# Mutating a nanobody against meiotic nuclear division protein 1

The target, meiotic nuclear division protein 1 from Pucciniales (possibly a single domain): MSKRAGVSAEEKLTRMIDFFHASNDFFSIKDLMKLVPRATGIVSQSVEDTLKNLIDDGLVKLEKVGSINLYWSFTSEQSVNINKAIKKQNEEFEKFKLQKSELEDAIELERIDRVESVERQVGLQDLLELKSSIKSLQEELETLHAIDPARIEEKEKECQLFKTGAENWTENLSILAKHCKDQFMMDEVTFCREFGLEIGYEDSIQ

The starting nanobody: QVQLVESGGGLVQVGGSLRLSCVVSGSFNRFLIVGWYRQAPGKRREMVADINLFGFKDYAGSVKGRFTISRDNAKKTSYLQMNNVKPEDTGVYYCRLELIPDYWGQGTQVTVSS

Folding the sequences together gives this model.
């Protein structure tokens, strides 16, 4: 009988806001049409109108990200916790970025040392004869097993893992930056400063 | 990332009682809609009960009045109290957390014997 008496328009608004705050997440309209009736008892036909009223009242935020619209609403406490998590993740990202740079430098230094060592040996022996075929054989041997092939491969695997992780992080940060821009009126410079990012952070990962 | 662990299954006599538990773990507390489903051998998985964010409960007709679903949001746990069990209640009971995507537990066996 309570559902036949209907959920008042005010109760629908309250329940939908509580849904957003309990979920602490971003949603597409498809997500909301699936979850809100099940979670709140609001009939499917009322979801879009109720959502529109909350957006018009400024209680729910709407942002287009790519080809889809995302909807969210966070309490003041949730917003603080999200900002703390973003800050912590940005700190970890900068640590990984530094580690990547240090590993890339170490790889380059080892390749330089390897080339100089080979050149010294070849240079001393080249004074005796033509030796391009000797270099070809040595290069072939070293590409198979010689000076630290497992070490070079291991460092390359580490760089790929960091690059993949950084790319995922960058995608997440781009989504959050757009939401922070609209929700907190935060421009890109302020976002980067508040979260410890360099402007153009997406470009630095390529 | 989100993991559901059912417990409390086992052997129970006809007319007896059993209490199932489902603990949800994960990095976020998105404990929105939790439900219990069951599957008897050779049959499709069927809904038994669910409970939404606001405590509204829904039951399959076959268990209404005998089973009670509840939730403890602080423990991220759902309970299914099974009273006056019948042989047709035998099956594997699964916990479902409705999210995007849905999450399911591994199941716990309930066997009703005479």
């Amino acid at each position: 009988m309570s559902k036949r008496a209907g959920v008042s328009a005010e109760e629908k608004l309250t329940r939908m806001i509580d849904f957003f705050h309990a979920s602490n997440d971003f949603f597409s309209i498809k997500d909301l049409m699936k979850l809100v009736p099940r979670a709140t008892g609001i009939v499917s036909q009322s979801v879009e109108d109720t959502l529109k009223n909350l957006i018009d009242d400024g209680l729910v935020k709407l942002e287009k990200v790519g080809s889809i619209n995302l909807y969210w609403s966070f309490t003041s406490e949730q917003s603080v916790n999200i900002n703390k998590a973003i800050k912590k993740q940005n700190e970890e990202f900068e640590k990984f970025k530094l580690q990547k740079s240090e590993l890339e430098d170490a790889i380059e230094l080892e390749r330089i040392d390897r080339v100089e060592s080979v050149e010294r040996q070849v240079g001393l022996q080249d004074l005796l004869e033509l030796k391009s075929s000797i270099k070809s054989l040595q290069e072939e041997l070293e590409t198979l097993h010689a000076i630290d092939p497992a070490r070079i491969e291991e460092k390359e695997k580490e760089c790929q893992l960091f690059k993949t992780g950084a790319e995922n992080w960058t995608e997440n940060l781009s989504i959050l930056a757009k939401h922070c821009k609209d929700q907190f009126m935060m421009d890109e410079v302020t976002f980067c400063r508040e979260f410890g990012l360099e402007i153009g952070y997406e470009d630095s990962i390529q | 990332q989100v993991q559901l662990v059912e417990s409390g299954g086992g052997l129970v006599q006809v007319g007896g009682s059993l209490r199932l538990s489902c603990v949800v773990s994960g990095s976020f507390n998105r404990f929105l809609i939790v439900g219990w489903y069951r599957q008897a051998p050779g049959k499709r998985r069927e809904m038994v009960a669910d409970i939404n964010l606001f405590g509204f409960k829904d039951y399959a007709g076959s268990v209404k009045g005998r089973f009670t679903i509840s939730r403890d949001n602080a423990k991220k746990t759902s309970y299914l109290q099974m009273n006056n069990v019948k042989p047709e209640d035998t099956g594997v009971y699964y916990c479902r957390l409705e999210l995007i995507p849905d999450y399911w537990g591994q199941g716990t066996q309930v066997t009703v014997s005479s």

The site was largely helical, with an intervening loop. The binder's CDR1 touched target F19, S23, D25, R38 and A39. CDR2 covered target R15, D18, F19, A22 and R38 through T40, while CDR3 met target D31, K34 and R38.

Numbering runs sequentially along each chain and follows no antibody scheme. All structures were modelled and all binding effects predicted from them, with nothing measured. Each variant was built on, and compared with, the best design so far.

## E98D

When introduced into the starting binder, E98D was predicted to impair binding. E98 in CDR3 had formed a salt bridge with target R38. Aspartate keeps the charge but is one carbon shorter, so it may have lacked the reach, although the variant could not be placed reliably enough to tell. E98 stayed.

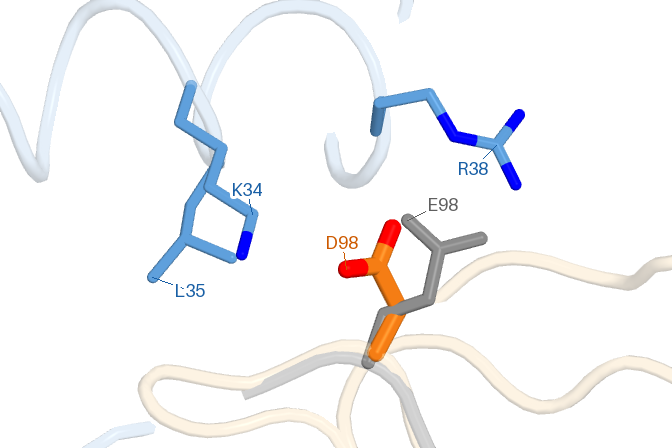
E98D overlaid on the earlier pose, with the old side chain in gray, the new in orange and target K34, L35 and R38 in blue. The close-ups each come from a single predicted structure, whose polar contacts are dashed; the discussion ignores those that don't recur across predictions.

## I100L

I100L registered as possibly making no difference to predicted affinity. I100 in CDR3 had rested against target D31 and K34. The variant's pose was uncertain, but leucine, similar in size and equally nonpolar, presumably offered these charged residues nothing new. It was not kept.

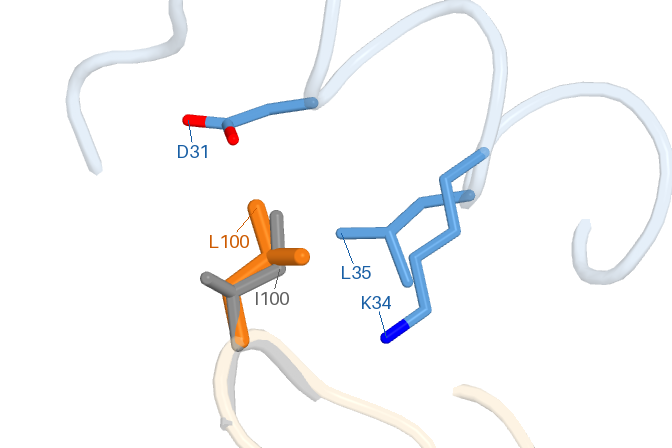
I100L overlaid on the earlier pose, beside target D31, K34 and L35.

## L99M

For this binder, L99M was computed to be neutral and was set aside. L99 in CDR3 had made a backbone hydrogen bond to target K34. Such a bond need not depend on the side chain, which may explain the tolerance, though no dependable structure showed whether it survived.

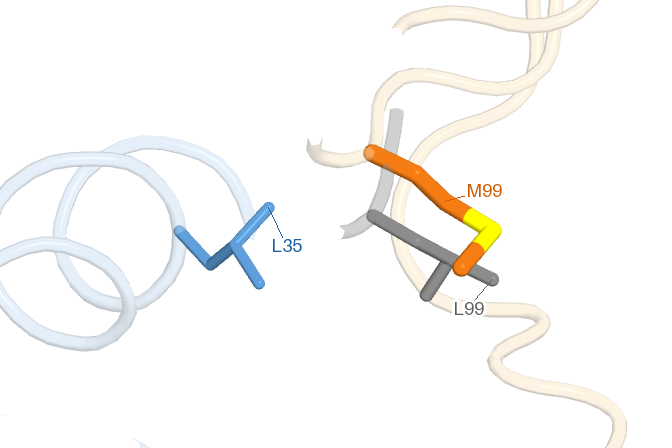
L99M beside target L35.

## F54G

Introducing F54G weakened predicted binding. The ring of F54 in CDR2 had lain against target R15, D18, A39 and T40. Glycine removes the side chain and loosens the backbone, and either could have mattered, but the new binding geometry was unresolved. The mutation was dropped.

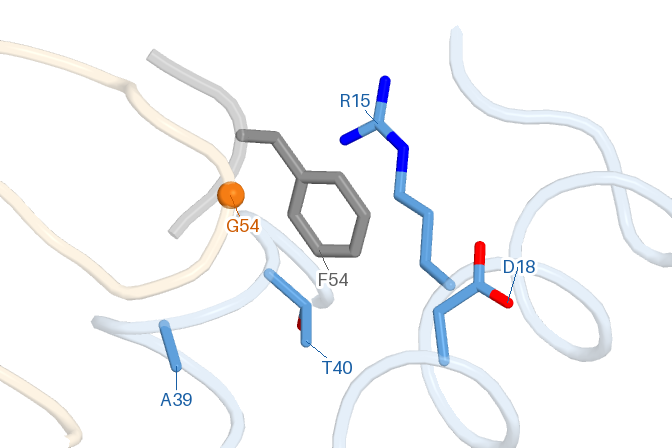
F54G among target R15, D18, A39 and T40.

## L32M/N52D/F56T

L32M/N52D/F56T was flagged for a possible loss of predicted affinity. Binder L32 had touched target F19, binder N52 had hydrogen-bonded to the backbone of target A39, and binder F56 had leaned on target R15. With simultaneous changes and no trustworthy pose, no single mutation could be blamed. None was kept.

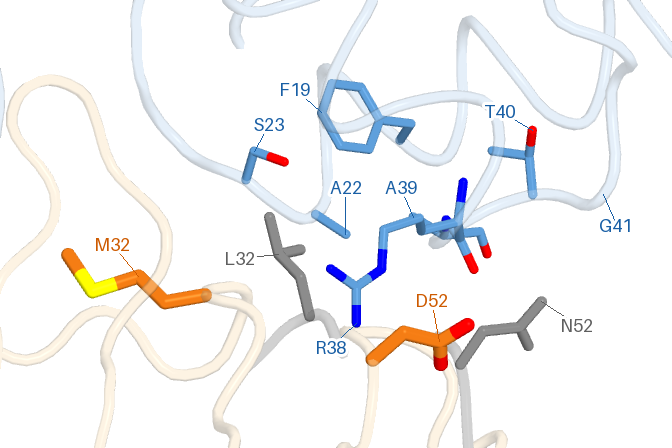
N52D and L32M near target F19, A22, S23 and R38 through G41.

## I33F

I33F hindered modelled binding, leaving the starting design in place. I33 in CDR1 had sat against target R38 and A39. A rigid aromatic ring may have been too bulky there, although the variant's placement was too uncertain to show a clash.

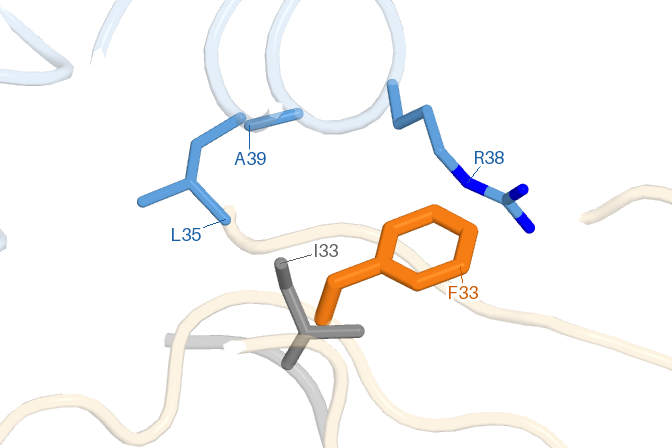
I33F beside target L35, R38 and A39.

## I33V/F54M/I100K

When introduced together, I33V/F54M/I100K greatly improved predicted binding. Binder V33 kept the contacts with target R38 and A39. Binder M54 still touched target R15 and T40, but no longer D18 or A39.

Where binder I100 had rested on target D31 and K34, K100 formed a salt bridge with target D31, lay against F27 and hydrogen-bonded to the F26 backbone. Lysine's hydrocarbon stem and charged tip plausibly suited this aromatic and acidic patch, but the gain belonged to the mutations as a set. This became the best design so far.

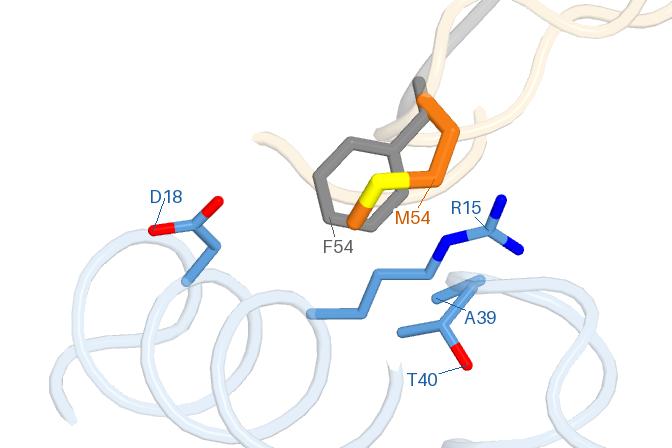
F54M among target R15, D18, A39 and T40.

## D50Y

D50Y was flagged for a large loss of predicted affinity and was discarded. D50 in CDR2 had formed a salt bridge with target R38, whereas tyrosine only pressed against it. Binder N52 gained a hydrogen bond to that arginine's backbone, apparently too little to offset the lost charge, the added bulk or both.

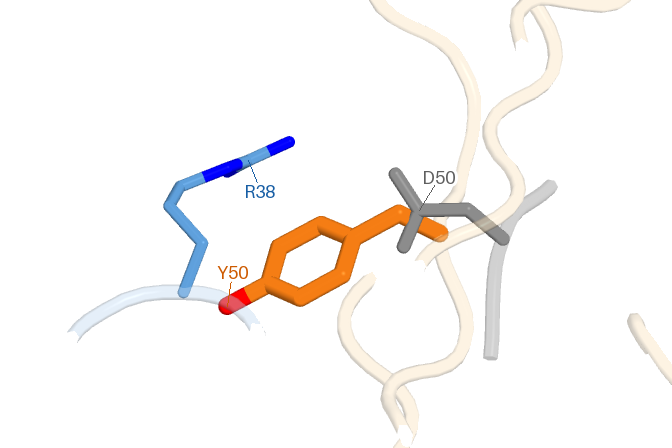
D50Y beside target R38.

## L32I

For this binder, L32I was predicted to be neutral. Either isomer at this CDR1 position touched target F19, A22 and S23, suggesting that branching mattered little. Binder N52 gained a hydrogen bond to the target R38 backbone without evident benefit, and L32 stayed.

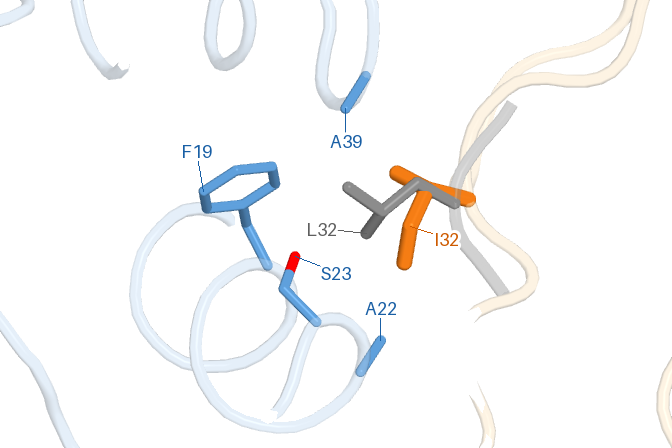
L32I near target F19, A22, S23 and A39.

## F56E

Introducing F56E improved computed binding. F56 in CDR2 had leaned on target R15, and glutamate replaced that contact with a salt bridge. An opposite charge seems to have suited the arginine better than a ring did. F56E joined I33V/F54M/I100K in the best design so far.

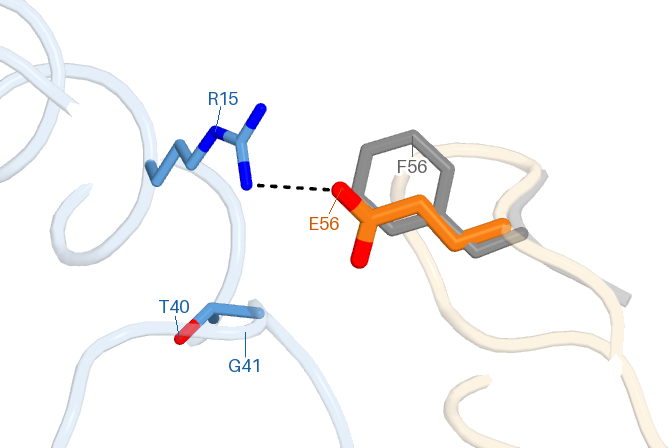
F56E near target R15, T40 and G41.

## K100R

K100R signalled a possible drop in predicted affinity. Arginine preserved lysine's contacts with target F26, F27 and D31 and added a salt bridge to D25. However, the binder shifted, and its L53 left target D18. Accommodating the larger charged group may have cost more than the new bridge returned, so K100 stayed.

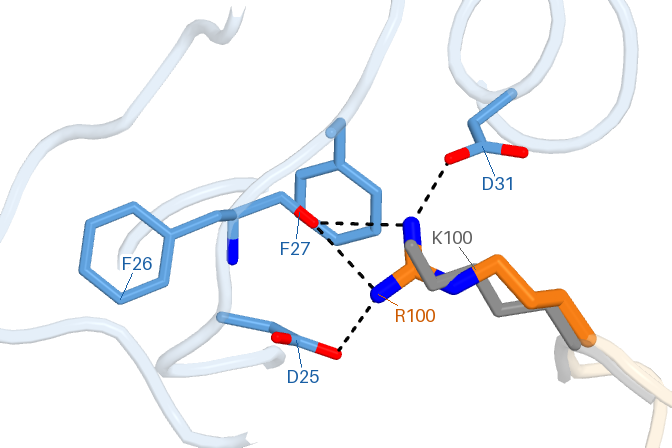
K100R near target D25, F26, F27 and D31, with the old binder overlaid on the new pose.

## D58N

D58N neither helped nor hindered predicted binding appreciably. D58 in CDR2 had no persistent target contact, and asparagine only grazed target R38 in a shifted pose. The position appeared peripheral, and the mutation was not kept.

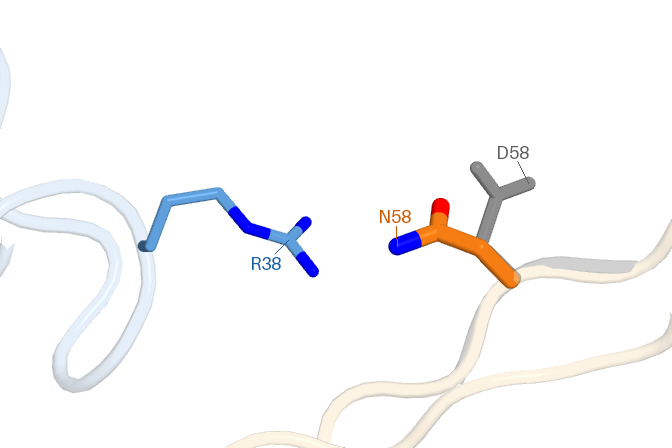
D58N near target R38, with the old binder overlaid on the new pose.

## F28Y

When introduced into this binder, F28Y had essentially no effect on modelled binding. F28 in CDR1 had only brushed target N24, and tyrosine made no lasting contact, so its hydroxyl apparently found no partner on the target. F28 stayed.

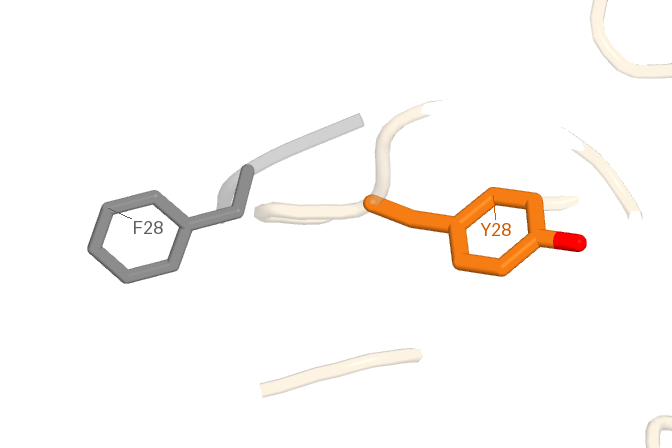
F28Y with the old binder overlaid on the new pose and no target residue near enough to draw.

## R30Q/D50N/N52Y

R30Q/D50N/N52Y registered as possibly neutral for predicted affinity and was not adopted. Binder R30 had formed a salt bridge with target D25 and hydrogen bonds to the S23 and N24 backbones, whereas Q30 bonded backbone to backbone with target A22. Binder N50 gave up the salt bridge and scarcely reached target R38, while Y52 moved that position's packing from target A39 to R38.

The pose shifted. Binder N29 met target N24, and binder L99 and D102 engaged target K34. Meanwhile, binder L53 lost target D18 and A22, and binder E56 lost its bridge to target R15. Gains and losses may have cancelled, so the mutations were not necessarily harmless individually.

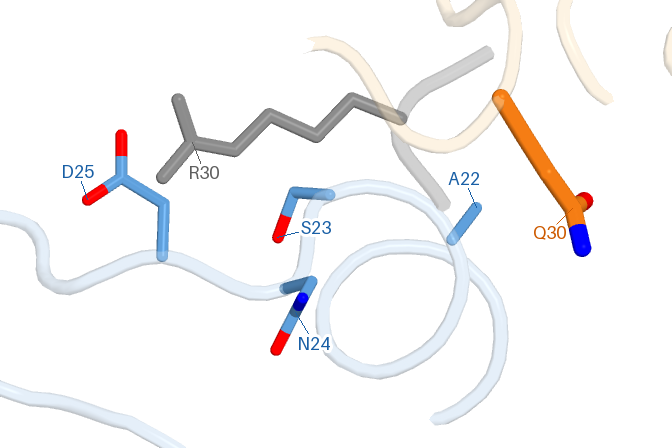
R30Q near target A22, S23, N24 and D25.

## L99D

For this binder, L99D was computed to be neutral. L99 by now only skimmed target L35, while aspartate made a backbone hydrogen bond to target K34. In the shifted pose, binder K100 and D102 gained salt bridges to target D25 and K34, respectively, but binder L32 and L53 lost target S23 and D18. The trade appeared even, and L99 stayed.

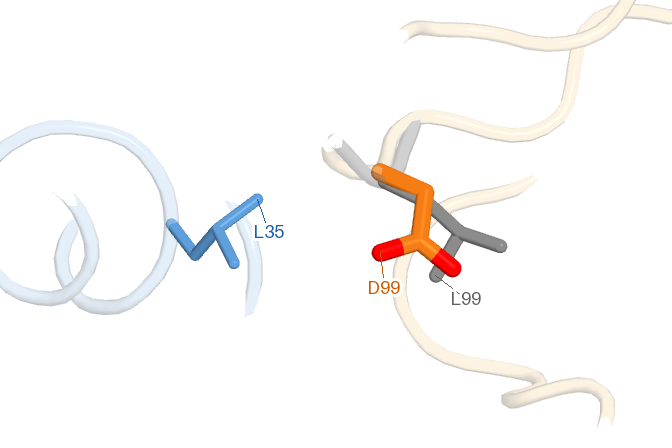
L99D near target L35, with the old binder overlaid on the new pose.

## E98G

Introducing E98G severely impaired predicted binding. The salt bridge to target R38 vanished, and glycine made no stable contact. As the binder moved, its R30 reached target F27, but its L32, L53 and K100 lost packing against target S23, D18 and F27, respectively. Together with E98D, this suggested that both charge and reach mattered. E98 was retained.

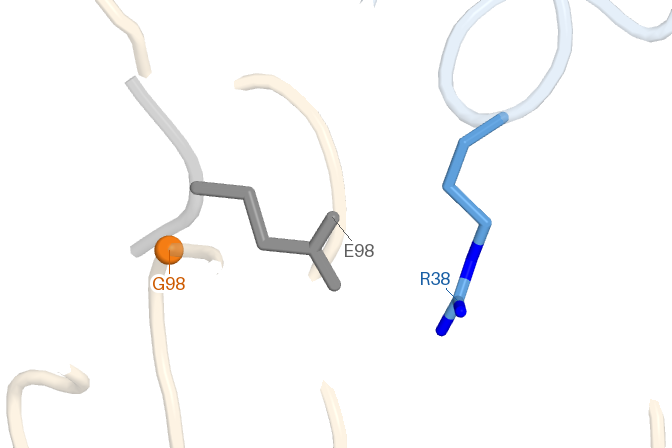
E98G beside target R38.

## K100S

K100S was flagged for a possible loss of computed affinity. Serine touched target K34 but gave up lysine's interactions with target F26, F27 and D31. Binder R30 took these over in a shifted pose, while binder L32 and L53 lost target S23 and D18. The short side chain was seemingly only partly compensated for, and K100 stayed.

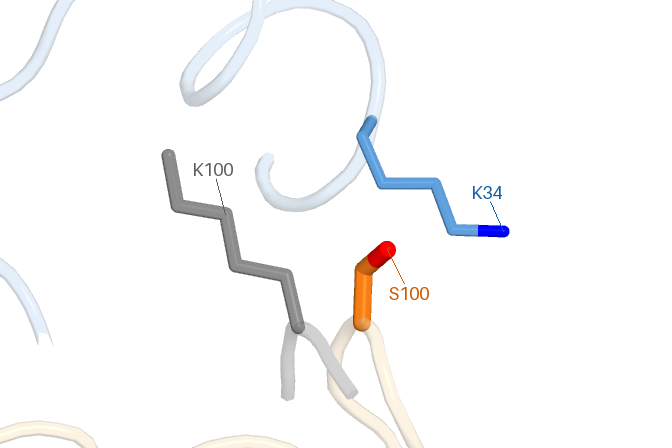
K100S near target K34, with the old binder overlaid on the new pose.

## P101N

For this binder, P101N helped predicted binding and was kept. Neither residue at this CDR3 position held a target contact, but the pose changed. Binder S27 gained a backbone hydrogen bond to target N24, binder F28 met target S23, and binder N29 bonded backbone to backbone with target A22. Binder K100 lost its salt bridge to target D31. Removing proline's backbone constraint may have let CDR1 settle closer, though the contacts did not establish this.

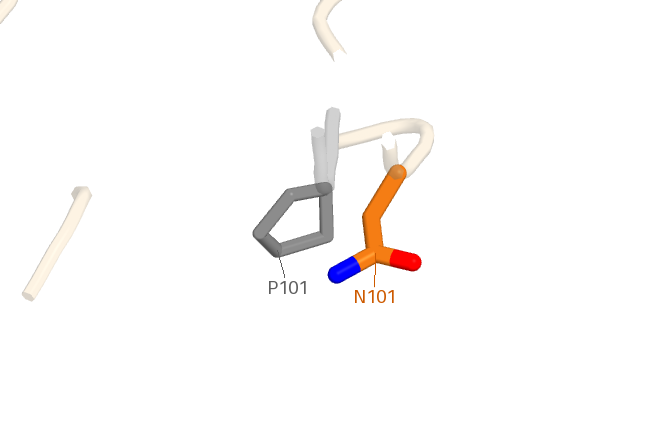
P101N, with no target residue near enough to draw.

## The resulting design

The best design overall carried I33V/F54M/F56E/I100K/P101N: QVQLVESGGGLVQVGGSLRLSCVVSGSFNRFLVVGWYRQAPGKRREMVADINLMGEKDYAGSVKGRFTISRDNAKKTSYLQMNNVKPEDTGVYYCRLELKNDYWGQGTQVTVSS

It was predicted to bind far better than the starting nanobody, and its interface was modelled with confidence.

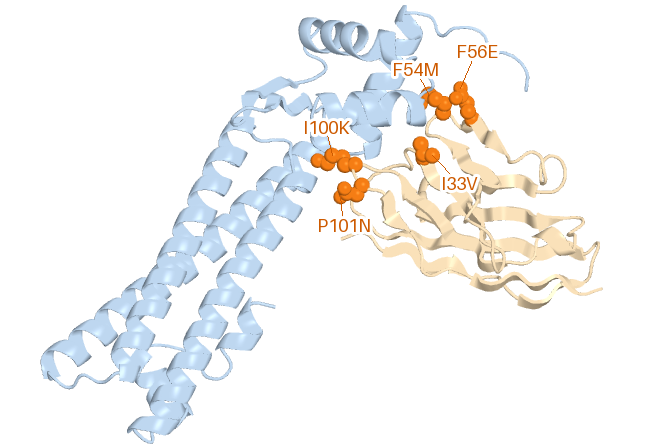
The final complex, with the target in pale blue, the binder in pale orange and the mutated side chains as orange spheres.

## What this target wants from a binder

The predictions favored acidic side chains facing the target's arginines. Binder D50 and E98 paired with target R38, with glutamate's length preferred at 98, while binder E56 paired with target R15 and, in the final pose, R4. At binder position 100, lysine was favored over arginine and serine. It ended up bridging to target D25, bonding to the F26 backbone and lying against F27 and D31, so its overall fit probably mattered more than any particular salt bridge.

Nonpolar binder residues supplied much of the packing: leucine or isoleucine at 32 against target F19, a compact valine at 33 against target R38 and A39, L53 across target D18, F19, A22 and A39, and methionine at 54 against target R15 and T40. Asparagine was preferred to proline at binder position 101, alongside CDR1 backbone bonds to target A22 and N24. Binder positions 28, 58 and 99 tolerated the changes tried.

The predictions argued against shortening binder E98, stripping position 54 to glycine, or placing a bulky ring at 33 or 50. They also gave no reliable reward for extra salt bridges when packing was lost elsewhere.